# An antibody Fv against an Arthrobacter biotin-requiring enzyme

The starting design was an antibody Fv modelled against a biotin-requiring enzyme from Arthrobacter, possibly a single domain of it. Every contact and outcome here came from computed structures, and nothing was measured.

Target: MEILFPMMSGDPAEPGVLLEWRAPDGSAVAAYQVIAEVTVNKFDAEINTPVAGTLAWVVAEGDEVAQGAVIATIE

Starting design: VH: QVQLQESGPGLVKPSQTLSLTCSFSGFSSSEDYDEIGWIRQPSGKGLEWLAHILLAGDEGYNPSLKSRLTISKDTSKNQVSLKITSVTAADTAVYFCARRLYFETYFSSWGQGTLVTVSS VL: DIQMTQSTSSLSASVGDRVTITCRASQSINNNLNWYQQKPGKAVKLLIYWTSNLHSGVPSRFSGSGSGTDYTLTISSLQQEDFATYFCQQYSNPTITFGQGTKLEIK

Computed backbone of the complex, before any changes:
């Protein structure tokens, strides 16, 4: 299951930032658990996983990330 | 093009179980990101979210109604169903199904709604 | 739980008017607020997501603004097809909450 950076603005070319991981890389996560915090412009959002499984980070804290890009996978 | 269509019984007696079906097309039931939600509207009142289900995963429920709700999916038929047990007149509403991607906070596509009346 | 309040249940207006509809959250929601348009017997339409972003195909006369607890939908020059009920909505993982709606009627 791929976890995507949400579409938070009307300009899909506007980059976001992964601010903080809220669950460790490689850890077990529950459905609807918050796994990350992200931002676009001034607006922060919490990212949850819709499924339980093993979290794998695809991006690092502080990375600039395109809206709609993969940030994690759940196995 | 994404399309959703609700179907339901029209009339249900108090204390019975209300069953609703959402038939959808224009996206694959195997897509990892698609959620179908159920929202209802009593006559002259606001919208109330009931439940949603990720087609590739798990369901979520409105906590105030959770004990009476069951959402399920049949991916082979492109259908999502909702059951509401022990209905009363307060459950009389137009029932909508709607689609969102799990990483969106909004429902981008809605059905036209189906009226269900709970009456003795 | 976050409560969404639309303090005005109905508005009367004429074609060409500028109309503002308000929505208040019981606590700060960090601009995660969406607006919908509803007409009887028709599918609900998404108008605006994340406070101010126009959904594809929505006329530019619609705009949204707000922050914290206070949000508005504005129609700059009301058209005949805009007479409808308007709902705000927020998402508080995993729950979804709507305002009570504001019905916009012909004056």
């Amino acid at each position: 299951m791929e976890i995507l950076f949400p579409m938070m603005s009307g300009d899909p070319a506007e980059p976001g930032v992964l601010l903080e991981w809220r669950a460790p890389d490689g850890s077990a996560v529950a459905a609807y658990q918050v796994i990350a915090e992200v931002t676009v412009n001034k607006f922060d959002a919490e990212i949850n996983t819709p499924v339980a499984g093993t979290l794998a980070w695809v991006v690092a804290e502080g990375d600039e990330v395109a809206q709609g890009a993969v940030i994690a996978t759940i196995e | 093009q994404v399309q959703l269509q609700e179907s339901g019984p029209g009339l249900v007696k108090p204390s019975q179980t209300l069953s609703l079906t959402c038939s959808f097309s224009g996206f694959s039931s195997s897509e990892d990101y698609d959620e179908i939600g159920w929202i209802r509207q009593p006559s002259g009142k606001g919208l109330e979210w009931l439940a949603h289900i990720l087609l590739a995963g798990d369901e979520g429920y409105n906590p105030s109604l959770k004990s009476r709700l069951t959402i399920s999916k049949d991916t082979s038929k492109n259908q999502v169903s909702l059951k509401i047990t022990s209905v009363t007149a307060a459950d009389t509403a137009v029932y909508f199904c709607a689609r969102r991607l799990y990483f969106e906070t909004y429902f981008s596509s809605w059905g036209q709604g189906t009226l269900v009346t709970v009456s003795s | 739980d976050i409560q969404m309040t639309q303090s005005t249940s109905s508005l009367s207006a004429s074609v060409g008017d500028r109309v503002t509809i308000t929505c208040r959250a019981s606590q700060s929601i960090n601009n995660n607020l969406n607006w919908y348009q509803q007409k009887p017997g028709k599918a609900v339409k998404l108008l605006i997501y994340w406070t101010s972003n126009l959904h594809s195909g929505v006329p530019s006369r619609f705009s949204g603004s707000g922050s914290g607890t206070d949000y508005t939908l504005t129609i700059s020059s009301l058209q005949q097809e805009d007479f409808a009920t308007y709902f705000c909505q927020q998402y508080s993982n995993p729950t979804i909450t709507f305002g009570q709606g504001t019905k916009l009627e012909i004056k």

Numbering is sequential along each chain and follows no antibody scheme. Heavy-chain Asp32, Tyr33, Tyr102 and Phe103 covered the target's first strand, Met1 to Leu4, while CDR-H2 lay against target Tyr32 and Pro50. Light-chain CDR-L1 and CDR-L2 together met the target's Phe43–Ala45 strand and Met8–Gly10 loop, and CDR-L3 reached target Tyr32 and Asn48. Each variant was built on and compared with the best design so far, called the template.

## CDR-L1, CDR-L3 and CDR-H2

In light-chain p.Asn30Thr + p.Asn93Pro, both original residues made hydrogen bonds: Asn30 to the backbone of target Asp44, and Asn93 to target Asn48 and the backbone of target Tyr32. The variant ranked higher and became the template. Thr30 only grazed target Asp44 and Ala45, while Pro93 kept the packing against Asn48 without the hydrogen bonds. Proline may have stiffened CDR-L3, but the contacts did not explain the gain, and neither substitution was tested alone.

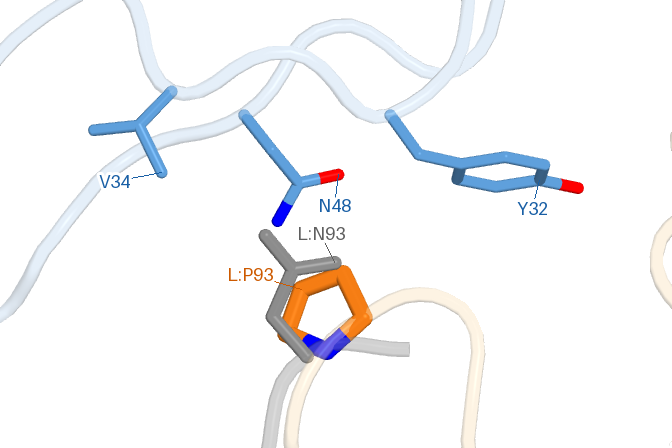
Light-chain p.Asn93Pro, with the old side chain in gray, the new one in orange, and target Tyr32, Val34 and Asn48 in blue. In every panel, a dashed line is a polar contact in that particular model; the text follows the consensus of the predictions, so the two can differ.

Heavy-chain p.Gly60Ala added a methyl group to a CDR-H2 residue that only brushed target Tyr32. The modelled interaction got stronger, and the substitution was kept. Ala60 rested against Tyr32, probably filling a small gap beside the ring.

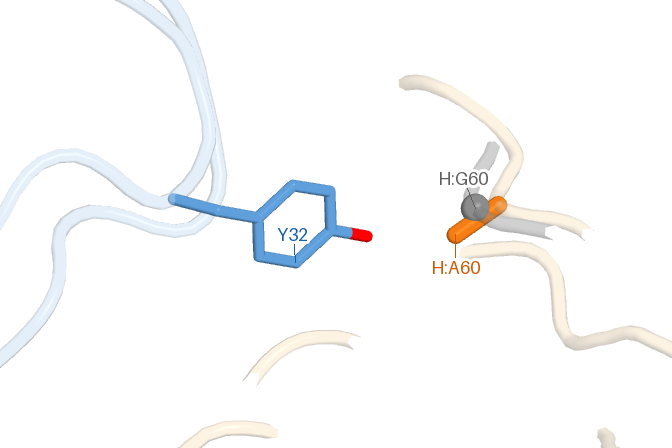
Heavy-chain p.Gly60Ala beside target Tyr32.

## The heavy-chain loops near target Met7 and Pro50

Heavy-chain p.Glu104Met replaced a CDR-H3 glutamate that had no lasting contact with the target. It underperformed in silico and was dropped. Met104 reached target Met7, but heavy-chain Tyr33 lost its hydrogen bond to target Glu2, which may have cost more than the new hydrophobic contact offered.

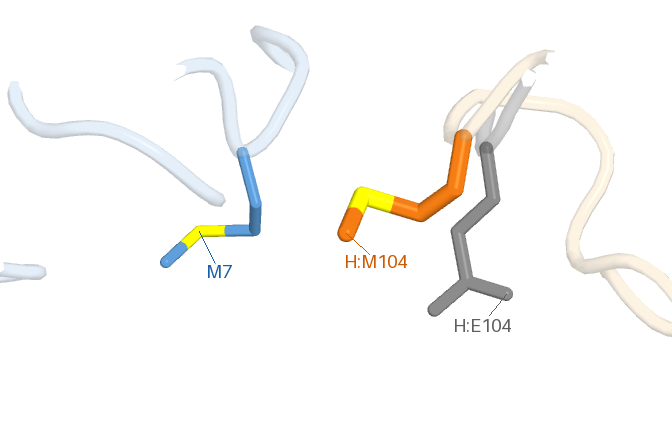
Heavy-chain p.Glu104Met with target Met7.

In CDR-H2, heavy-chain p.Asp58Thr changed an aspartate that by then hardly touched target Tyr32. The substitution was predicted to stabilize the complex and entered the template. Thr58 lay against target Tyr32 and Pro50 and hydrogen-bonded to the Pro50 backbone. Its methyl and hydroxyl groups probably suited this site, since a charged carboxylate packs poorly against rings and cannot donate a hydrogen bond to a backbone carbonyl.

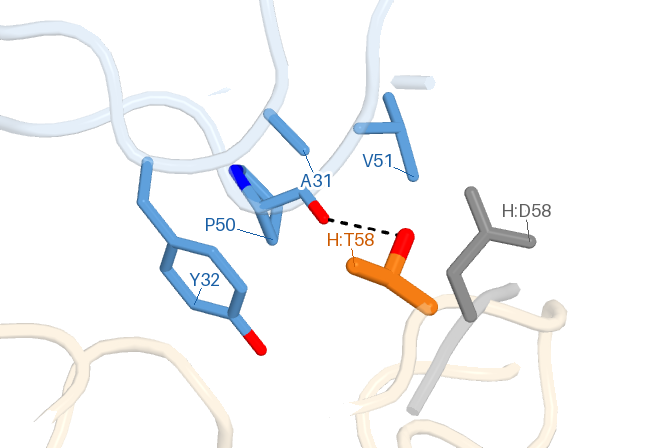
Heavy-chain p.Asp58Thr among target Ala31, Tyr32, Pro50 and Val51.

Heavy-chain p.Asp34Asn + p.Glu104Met neutralized two acidic residues, neither in steady contact with the target. The ranking was essentially unchanged, so the template stayed. Asn34 remained out of contact and Met104 again met target Met7. Elsewhere, heavy-chain Leu54 gained contact with target Met1, light-chain Trp50 with target Phe43, and light-chain Tyr49 with the backbone of target Ser9. Why these additions brought no benefit was unclear.

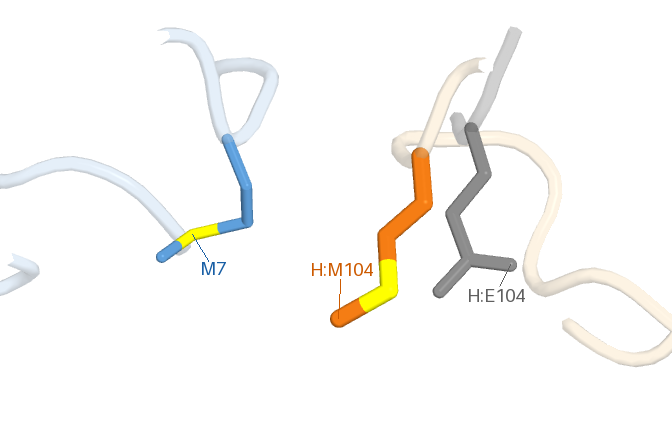
Heavy-chain p.Glu104Met next to target Met7.

## Around target Phe43, Asn48 and Pro50

Light-chain p.Asn31Gly + p.Pro93Ala trimmed residues that leaned on target Phe43 and Asn48, respectively. This pair outperformed the template in silico and replaced it. Ala93 still touched Asn48. Gly31 scarcely reached Phe43, but light-chain Trp50 and Thr51 now packed against that ring, while heavy-chain His52 lost its hydrogen bond to target Tyr32. Removing the asparagine side chain may have let CDR-L2 settle onto Phe43, although the credit could not be divided between the substitutions.

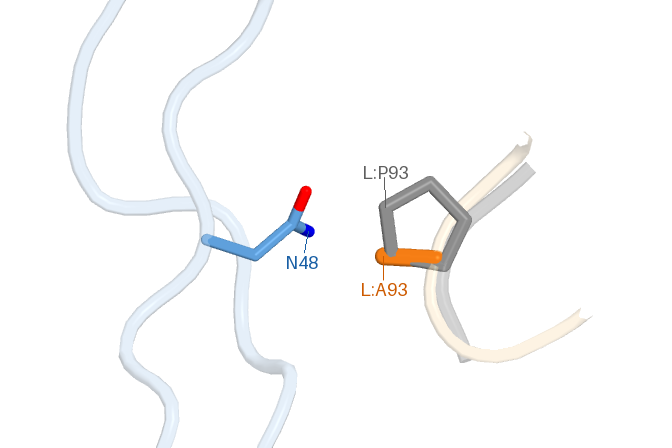
Light-chain p.Pro93Ala beside target Asn48.

Heavy-chain p.Ser29Phe + light-chain p.Ala93Pro enlarged a CDR-H1 serine with no regular target contact and restored proline where alanine touched target Asn48. The variant ranked lower and was set aside. Phe29 found no partner on the target and Pro93 packed against Asn48 as before, so the contacts gave no explanation. Either substitution could have altered the shape of its loop.

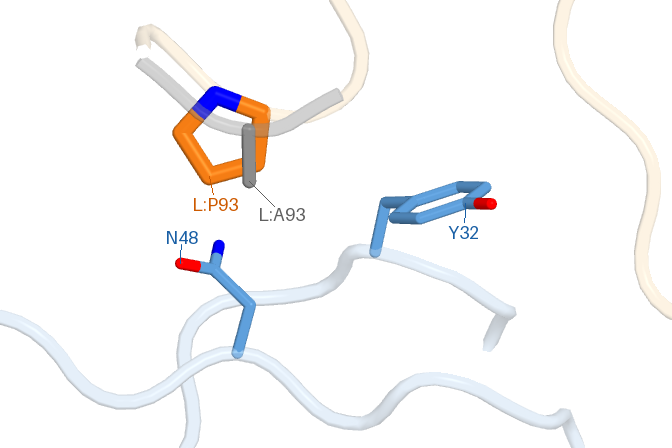
Light-chain p.Ala93Pro with target Tyr32 and Asn48.

Heavy-chain p.Asp32Ser + p.Thr58Pro changed the aspartate lying against target Met1 and the threonine that engaged target Tyr32 and the Pro50 backbone. The modelled interaction got weaker, and neither was kept. Ser32 still touched Met1, whereas Pro58 packed against Pro50 without the hydrogen bond or the Tyr32 contact. Proline's lack of a hydrogen-bond donor was a plausible cause, though the serine may have contributed.

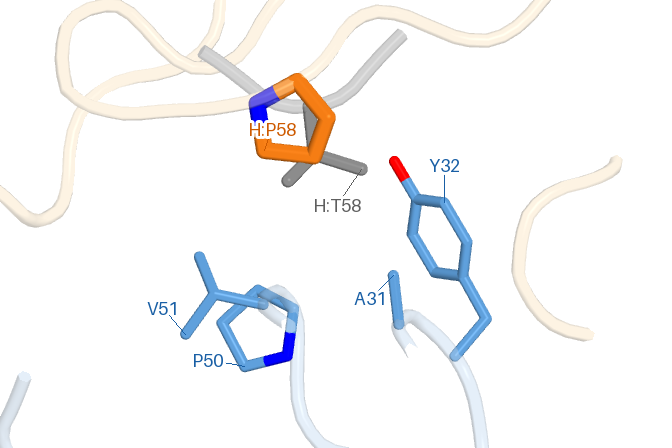
Heavy-chain p.Thr58Pro among target Ala31, Tyr32, Pro50 and Val51.

## CDR-L2 and the target's Met8–Gly10 loop

Light-chain p.Trp50Tyr + p.Asn53Tyr put two tyrosines into CDR-L2. Trp50 had spanned target Met8, Phe43 and Ala45, while Asn53 lay along target Ser9 and Gly10 and hydrogen-bonded to the backbone of Met8 and Gly10. The pair was predicted to destabilize the complex greatly and was discarded. Tyr50 reached only Met8, and Tyr53 touched Met8, Ser9 and Phe43 without hydrogen bonding. The bond from heavy-chain Tyr33 to target Glu2 also disappeared. New packing elsewhere, against target Pro6, Ser9 and Asp44, apparently could not offset the smaller ring at position 50 and the lost polar contacts.

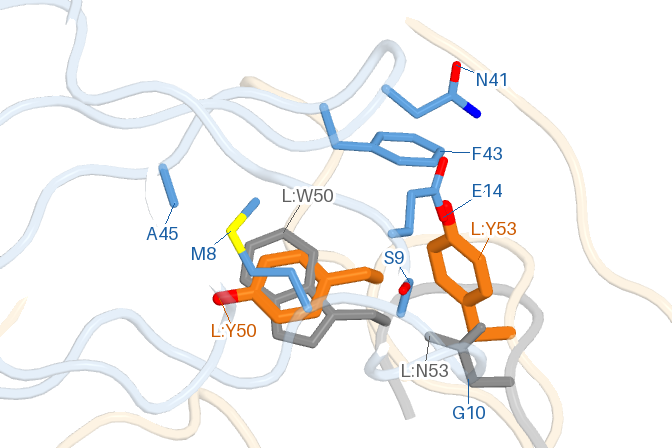
Light-chain p.Trp50Tyr + p.Asn53Tyr with target Met8, Ser9, Gly10, Glu14, Asn41, Phe43 and Ala45.

Light-chain p.Asn53Phe changed only the asparagine bonded to that target loop, leaving Trp50 in place. It ranked far lower, and the template stood. Phe53 lay against target Ser9, Gly10 and Phe43 but had no polar group to offer the backbone. Both aromatic replacements lost the same hydrogen bonds, suggesting that the small amide mattered more here than added packing.

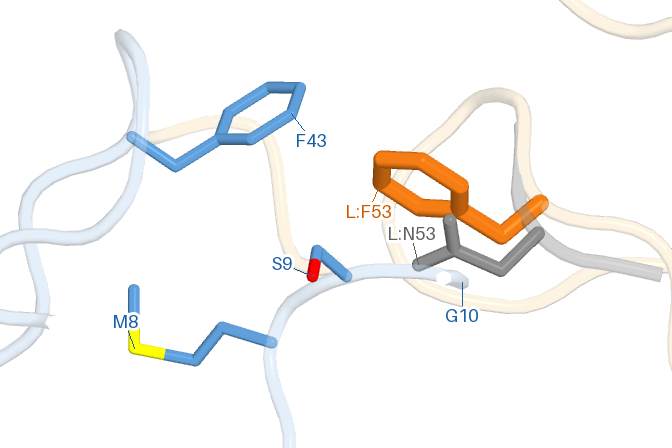
Light-chain p.Asn53Phe with target Met8, Ser9, Gly10 and Phe43.

## The CDR3 edges and the CDR-H2 patch

Light-chain p.Ile96Val shortened a CDR-L3 residue with no persistent target contact. The variant ranked about level with the template and was not adopted. Val96 also stayed clear of the target, which probably explained why losing one carbon mattered so little.

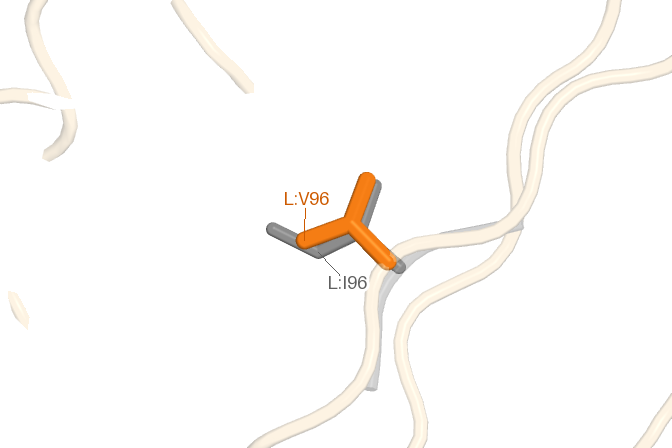
Light-chain p.Ile96Val, with no target residue near enough to be drawn.

Heavy-chain p.Thr58Lys exchanged the threonine that touched target Tyr32 and bonded to the Pro50 backbone for a long, positively charged side chain. The modelled interaction became much weaker, so threonine stayed. Lys58 lay against target Ala31 and Tyr32 and made no bond to Pro50. Aspartate and proline had also lacked that bond, supporting the idea that a short, neutral donor fitted this site.

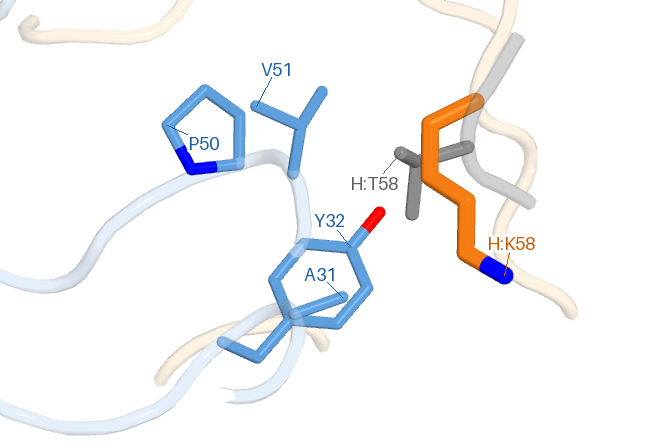
Heavy-chain p.Thr58Lys among target Ala31, Tyr32, Pro50 and Val51.

Heavy-chain p.Leu54His replaced the leucine resting on target Pro50. It underperformed by a wide margin in silico and was dropped. His54 touched target Met1 as well as Pro50, so lost contact was not the explanation. A flat, polar imidazole was probably costlier to bury against these nonpolar residues than leucine.

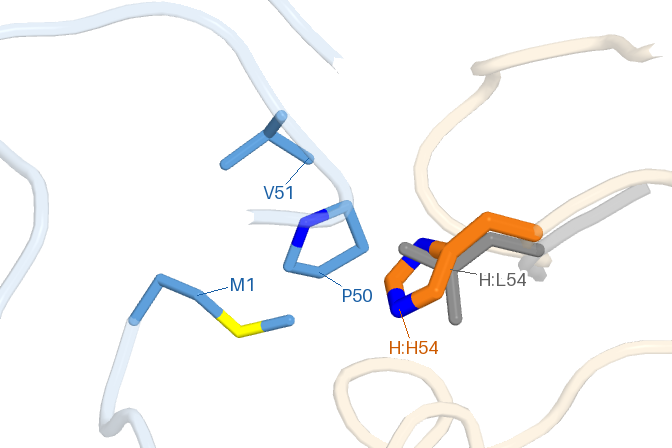
Heavy-chain p.Leu54His with target Met1, Pro50 and Val51.

Heavy-chain p.Glu104Met + light-chain p.Ile96Val combined two earlier substitutions at residues without steady target contacts. Predicted stability hardly moved, and the template was retained. Met104 again touched target Met7, while Val96 remained out of reach. None of the variants carrying Met104 had ranked higher, so that contact appeared to be worth little.

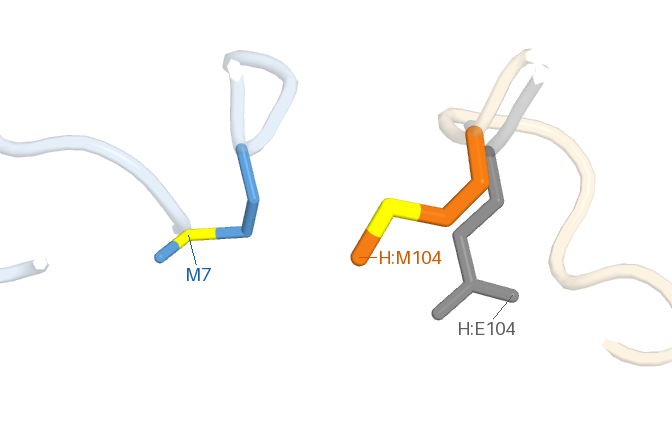
Heavy-chain p.Glu104Met alongside target Met7.

Heavy-chain p.Ala60Lys lengthened the side chain tucked against target Tyr32. This variant ranked far lower and was not kept. Lys60 still touched Tyr32, and heavy-chain His52 regained its hydrogen bond to that tyrosine, so the contacts did not account for the drop. The site may have had room for a methyl group but not for a long, charged chain.

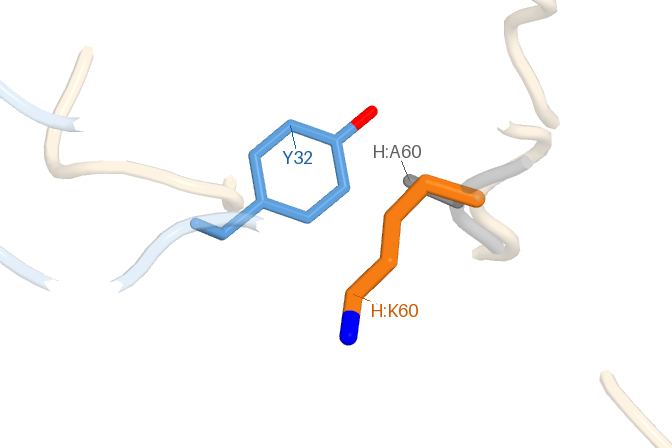
Heavy-chain p.Ala60Lys beside target Tyr32.

## The whole interface

The best design carried heavy-chain p.Asp58Thr + p.Gly60Ala and light-chain p.Asn30Thr + p.Asn31Gly + p.Asn93Ala. It ranked far higher than the starting design, and its interface was predicted with confidence.

Final design: VH: QVQLQESGPGLVKPSQTLSLTCSFSGFSSSEDYDEIGWIRQPSGKGLEWLAHILLAGTEAYNPSLKSRLTISKDTSKNQVSLKITSVTAADTAVYFCARRLYFETYFSSWGQGTLVTVSS VL: DIQMTQSTSSLSASVGDRVTITCRASQSITGNLNWYQQKPGKAVKLLIYWTSNLHSGVPSRFSGSGSGTDYTLTISSLQQEDFATYFCQQYSAPTITFGQGTKLEIK

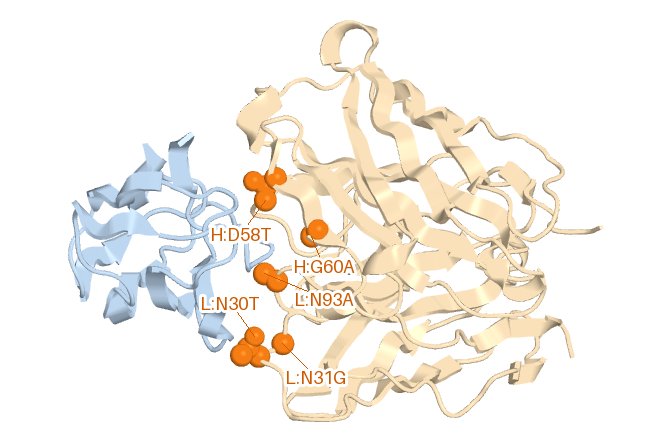
The final complex, with the target in pale blue, the binder in pale orange and the side chains that differ from the start as orange spheres.

The predictions favored compact, uncharged side chains around target Tyr32 and Pro50: a nonpolar leucine at heavy-chain 54, a threonine bonded to the target backbone at 58, and a small alanine at 60. On the light chain, they favored the amide of Asn53 against the backbone of target Met8 and Gly10, with the broad ring of Trp50 spanning target Met8, Phe43 and Ala45. Light-chain Thr30, which bonded to the target Asp44 backbone in the final model, was supported only in combination, as were Gly31 and Ala93. Heavy-chain Tyr33, Tyr102 and Phe103 supplied aromatic cover for the target's first strand but were never varied.

The predictions disfavored lysine at heavy-chain 58 or 60, histidine at heavy-chain 54 and aromatic rings at light-chain 53, and they gave no reward for reaching target Met7 from heavy-chain 104.